# A nanobody interface with a HicA family toxin

The target was a type II toxin-antitoxin system HicA family toxin from Actinomycetes.

Target sequence: MRRNDLLKRLRKIASEKGLTFELVEGGNHTKVRIGGRTLIVPRHTEINEMTARGILKDAEKESSESDD

Starting nanobody, numbered sequentially along the chain: EVQLQASGGGLVQAGGSLRLSCAASGRGFRSRGYAWFRQAPGKEREFVTAIGPRGGRTSYTDSVKGRFTISRDNAKNTVYLEMNSLKPEDTAVYYCATGNLIGVGGAYEPDDWEYWGQGTQVTVSS

Predicted structure:
Amino acid sequence: MRRNDLLKRLRKIASEKGLTFELVEGGNHTKVRIGGRTLIVPRHTEINEMTARGILKDAEKESSESDD
Amino acid sequence: EVQLQASGGGLVQAGGSLRLSCAASGRGFRSRGYAWFRQAPGKEREFVTAIGPRGGRTSYTDSVKGRFTISRDNAKNTVYLEMNSLKPEDTAVYYCATGNLIGVGGAYEPDDWEYWGQGTQVTVSS
């Protein structure tokens, strides 16, 4: 999966959940902040499909609610 | 704010076992990710293992796979590192860390983590 396509899908997930979306570039990876919580996305132009699928699954499970 | 307290370190012979504990205070224990890092003398702090929010996915650095197990007890707000088949190269100060991570995949650098405990010394003699 292309990195830009992964980021576009992550932005859509955040929007559907009513959460903020922010990118913070680091040295070896990008921090994607959804609702103030962080996912790590590789900086490679092409992202391994299993890696991309895992990142998307984590984002889909994200909740704005505290569990306490 | 979160406070973390690591304990359980000690001196052990090669081939031995130890279990480290990281007690967490503050709210949101289940919603946070946790990691163990270690730092040997003269070296930079390196990633060992992490466990995701709500008892989620685990990851391990290659040199500890099959020997170390991370776990969490949400009722006790505590994270564990079970270390088996210890080697002298495992000698280090072990630190636990936490952060507001949606997932722990790729979070291998210290700056990916927000709060840190005091370290606990593990010494493995040959």

All structures and changes in binding described here were predicted by computer, not measured.

## The binding loops and the target's strands

The R27H/R30E/D111E variant was predicted to bind less well than the starting sequence and was dropped. In the binder's CDR1, Arg27 and Arg30 had grazed the target's Asp68 and Asp67, while Asp111 in CDR3 made a backbone hydrogen bond to target Lys31. Removing positive charge near that acidic tail may have hurt, but the variant's placement was too uncertain to tell.

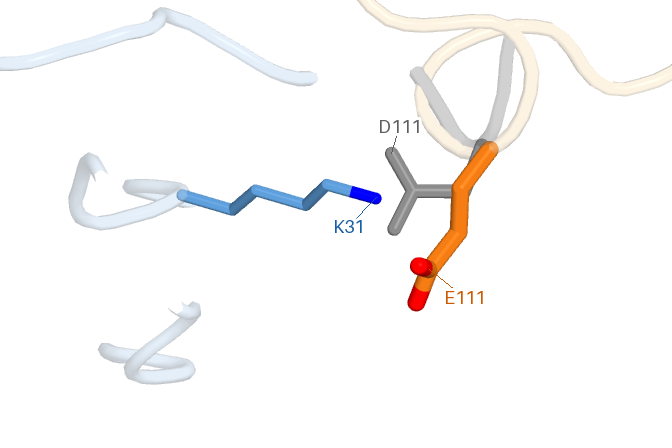
D111E overlaid on the parent's pose near target Lys31, with the old side chain in gray, the new one in orange and target residues in blue. Dashes in these pictures mark polar contacts in a single prediction; the text goes by what most predictions agree on, which may be fewer bonds.

With P53A/I102K/D112L in place, modelled binding was weaker than for the parent sequence, which was retained. Binder Ile102 had nestled among target Ile34, Arg37, Thr38, Leu39, Asp58 and Glu62, pairing its backbone with that of Thr38. Lysine may have suited this partly hydrophobic site poorly. However, the variant had no reliable pose, and it also replaced Asp112, which hydrogen-bonded to target His29, and Pro53, which brushed Arg37.

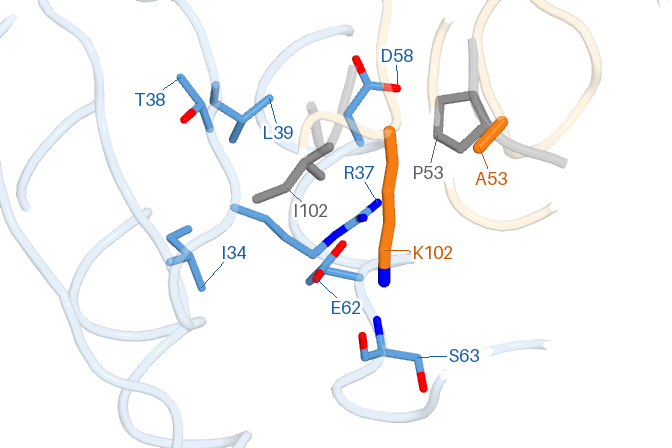
I102K and P53A overlaid on the parent's pose, with target Ile34, Arg37, Leu39 and Asp58.

Predicted affinity for the G28S/N100G variant went down. Binder Gly28 had only skimmed the acidic tail, whereas Asn100 shared a backbone hydrogen bond with target Thr38. Glycine can make the same bond, but its flexibility may have loosened CDR3. No dependable pose emerged to test this idea.

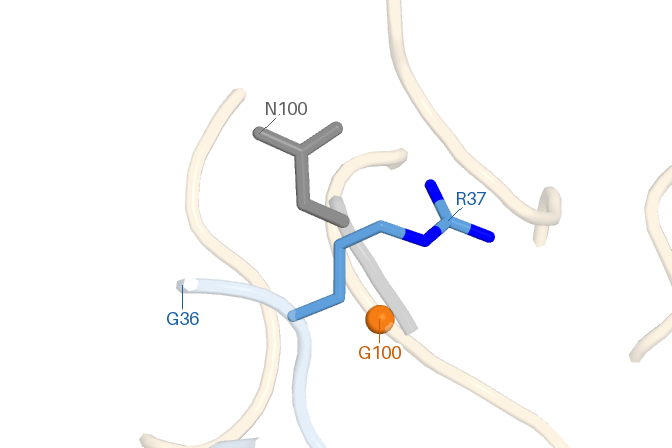
N100G overlaid on the parent's pose beside target Gly36 and Arg37.

The L101F variant was expected to bind more tightly and became the parent sequence. Like leucine, the binder's Phe101 made a backbone hydrogen bond to target Arg37 and lay against Thr38, but it also reached Ile40. The larger ring probably helped by covering more nonpolar surface on this strand.

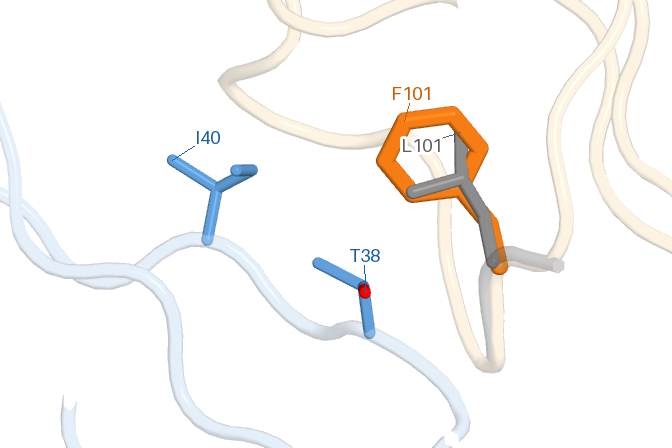
L101F beside target Thr38 and Ile40.

The F101Q/I102T changes greatly impaired predicted binding. They put polar side chains at the two binder positions that covered the target from Ile34 to Ile40. Loss of hydrophobic packing was a plausible cause, although the new complex could not be modelled with confidence.

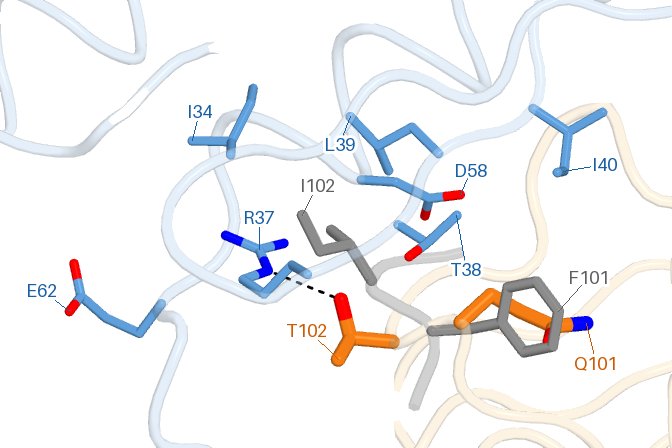
F101Q and I102T with target Ile34, Thr38, Leu39 and Ile40.

The N100D/A107E variant was predicted to bind far less well and was discarded. In the parent, binder Asn100 rested on target Arg37 and hydrogen-bonded to it, and Ala107 lightly touched Ile40. Aspartate might seem a natural partner for arginine, but it lacks asparagine's hydrogen-donating amide, and Glu107 could have brought charge against a nonpolar patch. Without a trustworthy pose, both explanations remained conjecture.

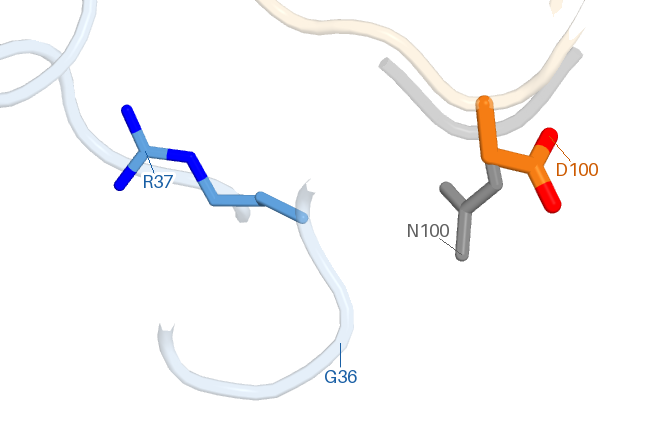
N100D beside target Gly36 and Arg37.

## CDR1 and the middle of CDR3

With S31G/I102V/G105W in place, computed binding was much weaker than for the parent sequence. Binder Ser31 had made a backbone hydrogen bond to target Arg37, and Gly105 had lain at the edge of Ile40. Valine may have underfilled the Ile102 site, or tryptophan may have crowded the strand, but the variant's position was unresolved.

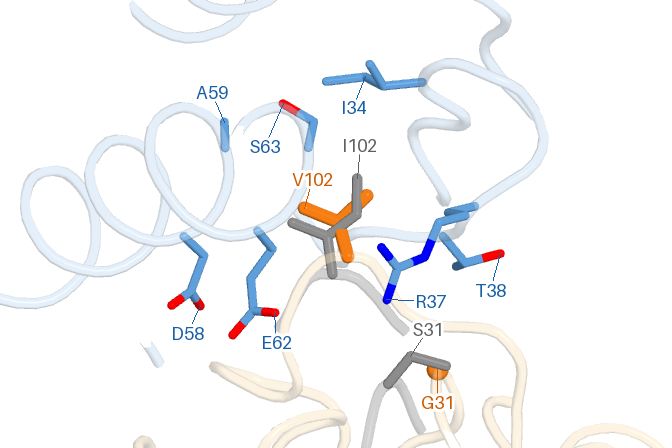
I102V and S31G with target Ile34, Arg37, Thr38 and Glu62.

Predicted affinity for the S31R/G105E variant went up, and both changes were carried forward. Binder Arg31 kept the backbone bond to target Arg37, although it brought two positive charges close together. Glu105 still grazed Ile40 and now also grazed Thr51 in the target's helix. These contacts did not clearly explain the gain, though nearby acidic residues of the target may have favored arginine.

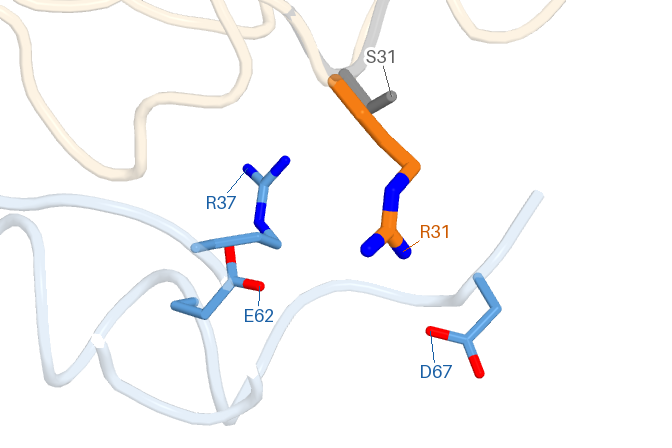
S31R with target Arg37, Glu62 and Asp67.

The Y108D variant was expected to bind about as tightly as the parent sequence, which therefore stayed unchanged. Binder Tyr108 had no stable contact, and aspartate only brushed target His29. New contacts appeared elsewhere, including a salt bridge from binder Arg54 to target Asp67, but brought no net predicted benefit.

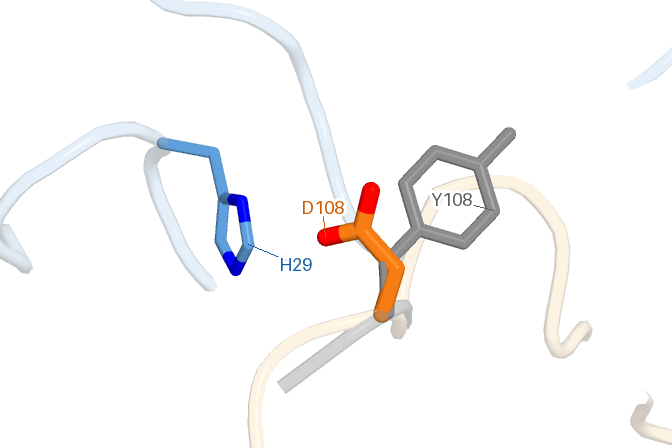
Y108D near target His29.

The R31N/P53W/D112Y changes sharply reduced predicted binding, and no credible pose was found. They removed the binder's arginine beside target Arg37, put a bulky ring in CDR2 near that same residue, and replaced Asp112. In the parent, this aspartate both hydrogen-bonded to target His29 and formed a salt bridge with target Lys31, a charge pairing that tyrosine could not supply.

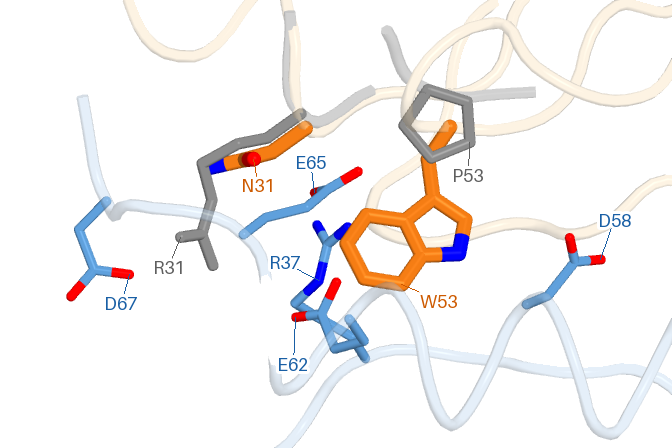
R31N and P53W overlaid on the parent's pose, with target Arg37, Asp58 and Glu62.

The R32Y/G106A/Y108D variant was predicted to bind better and became the parent sequence. Binder Gly106 had merely skimmed target His29 and Ile40, whereas Ala106 sat against Pro42. Neighboring Ala107 settled onto Ile40, and binder Arg31 gained a salt bridge with target Glu62. Position 32 made no lasting contact before or after, and Asp108 again just brushed His29. Since Y108D alone had been neutral, the other changes probably contributed, perhaps through added packing and a firmer loop.

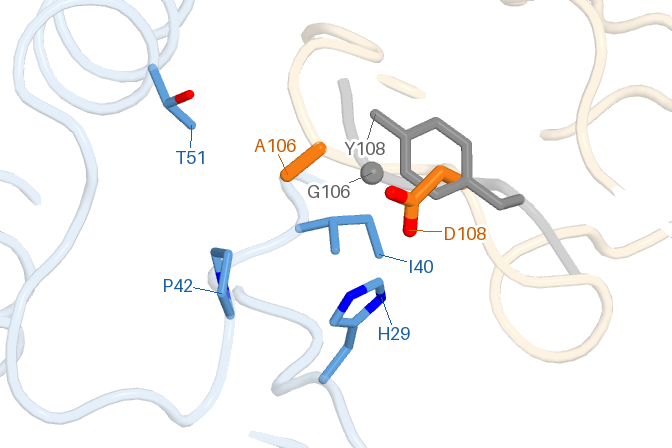
G106A and Y108D with target His29, Ile40, Pro42 and Thr51.

## The polar flanks of the interface

With R31L/R57I/D112N in place, modelled binding was far weaker than for the parent sequence. Leucine could not reproduce binder Arg31's salt bridge to target Glu62, and asparagine removed the charge of Asp112, which lay against His29 and Ile40. Any relief of the repulsion between binder Arg57 and target Lys57 was apparently outweighed, although the pose was too uncertain to separate these effects.

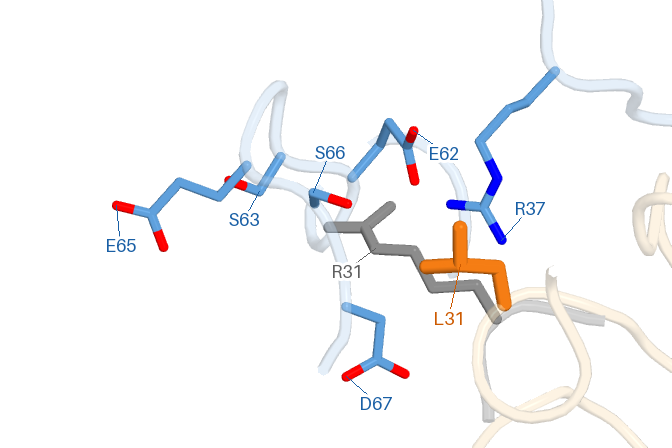
R31L overlaid on the parent's pose, with target Arg37, Glu62 and Glu65.

Predicted affinity for the F101K/D111E/D112I variant fell steeply, and the binder could not be placed reliably. A charged chain replaced its ring on target Thr38 and Ile40, the residue bonded to target Lys31 was lengthened, and isoleucine removed the side chain that hydrogen-bonded to His29. Any of these could have contributed.

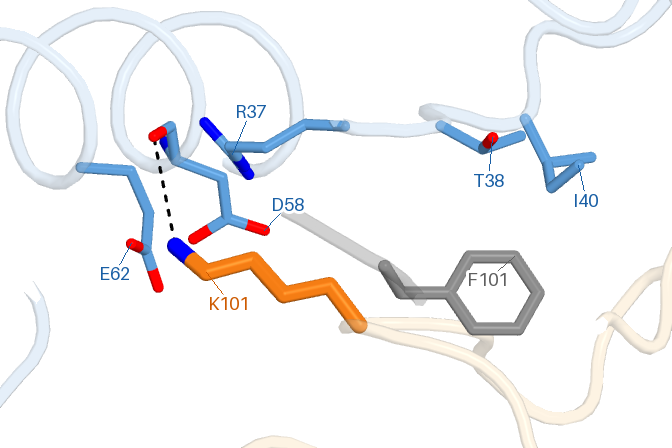
F101K with target Arg37, Thr38 and Ile40.

The G28N/R30N/N100L variant was expected to bind much more loosely. Binder positions 28 and 30 had no persistent contacts in either design. Leu100 preserved the backbone pairing with target Thr38 and the packing against Arg37, but lost asparagine's hydrogen bond to Arg37. Binder Arg31 also lost its backbone bond to Arg37 and its salt bridge to Glu62, suggesting that a shared polar network had been disturbed.

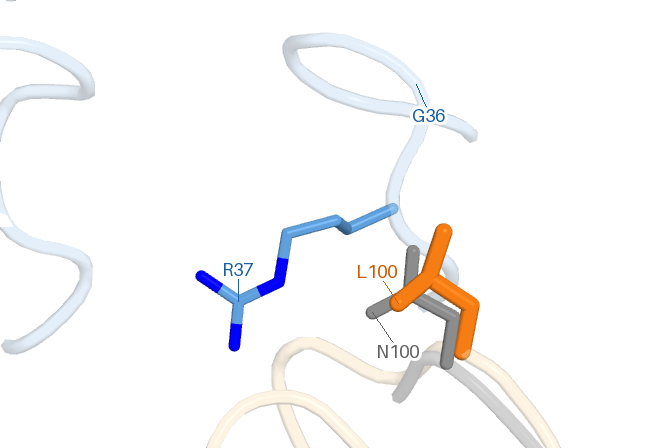
N100L beside target Gly36 and Arg37.

The R30H/A107S changes greatly weakened predicted binding. Binder His30 gained packing and a hydrogen bond with target Asp67, but Ser107 kept only a slight touch on Ile40. Binder Arg31 lost its packing on target Arg37 and its salt bridge to Glu62, and Glu109 no longer rested on target Asn28. The new contact with the tail apparently could not offset these losses.

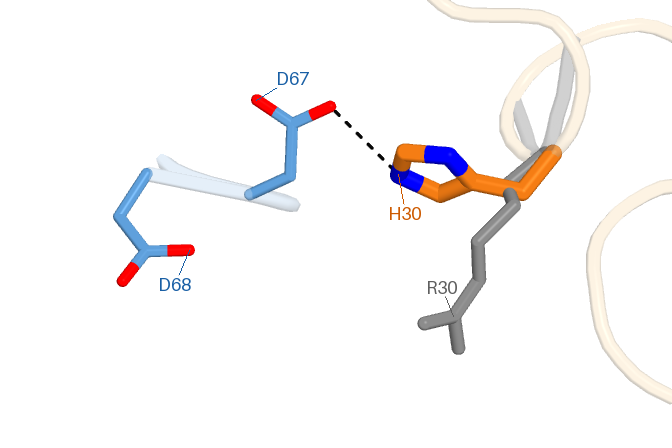
R30H near target Asp67 and Asp68.

The R30Y/E109R variant was predicted to bind far less well and was set aside. Binder Tyr30 gained contact with target Asp67. Arg109 still lay against target Asn28 and His29 but lacked glutamate's hydrogen bond to Asn28, and binder Ile102 lost its packing on Thr38. Reversing the charge may have unsettled CDR3, though neither change was tested alone.

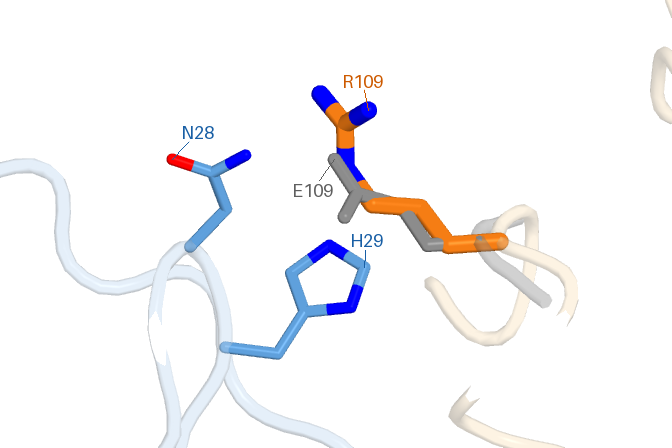
E109R beside target Asn28 and His29.

## What the target favors

The best design carried S31R/R32Y/L101F/G105E/G106A/Y108D. It was predicted to bind far better than the starting nanobody, with moderate confidence in the modelled interface.

Final sequence: EVQLQASGGGLVQAGGSLRLSCAASGRGFRRYGYAWFRQAPGKEREFVTAIGPRGGRTSYTDSVKGRFTISRDNAKNTVYLEMNSLKPEDTAVYYCATGNFIGVEAADEPDDWEYWGQGTQVTVSS

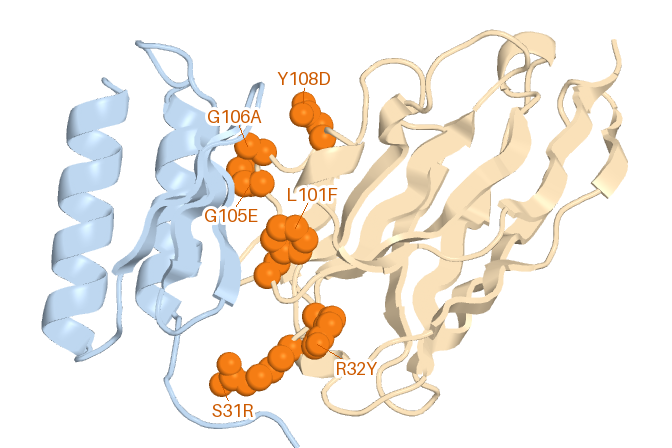
The final complex, with the target in pale blue, the binder in pale orange and side chains that differ from the start as orange spheres.

The predictions favored a CDR3 that paired its backbone with target Arg37 and Thr38 and covered the adjoining nonpolar surface. In the binder, this meant an aromatic Phe101 over Thr38 and Ile40, a hydrophobic Ile102 beside Ile34 and Leu39, and small alanines at 106 and 107 against Pro42 and Ile40. Glu105 lay against the target's helix at Thr51, Gly54 and Ile55.

Around this core, the favored designs had polar partners: binder Asn100 for target Arg37, Arg31 for Glu62, and the acidic Glu109, Asp111 and Asp112 for Asn28, Lys31 and His29, respectively.

The predictions argued against polar or charged residues at 101, 102 and 107, against replacing Asn100, Arg31 or Asp112, and against a positive charge at 109. Extra contacts with the target's acidic tail never accompanied a clear predicted gain on their own. Because most changes were tested in groups, these preferences remained inferences, with Phe101 the only predicted improvement isolated by a single change.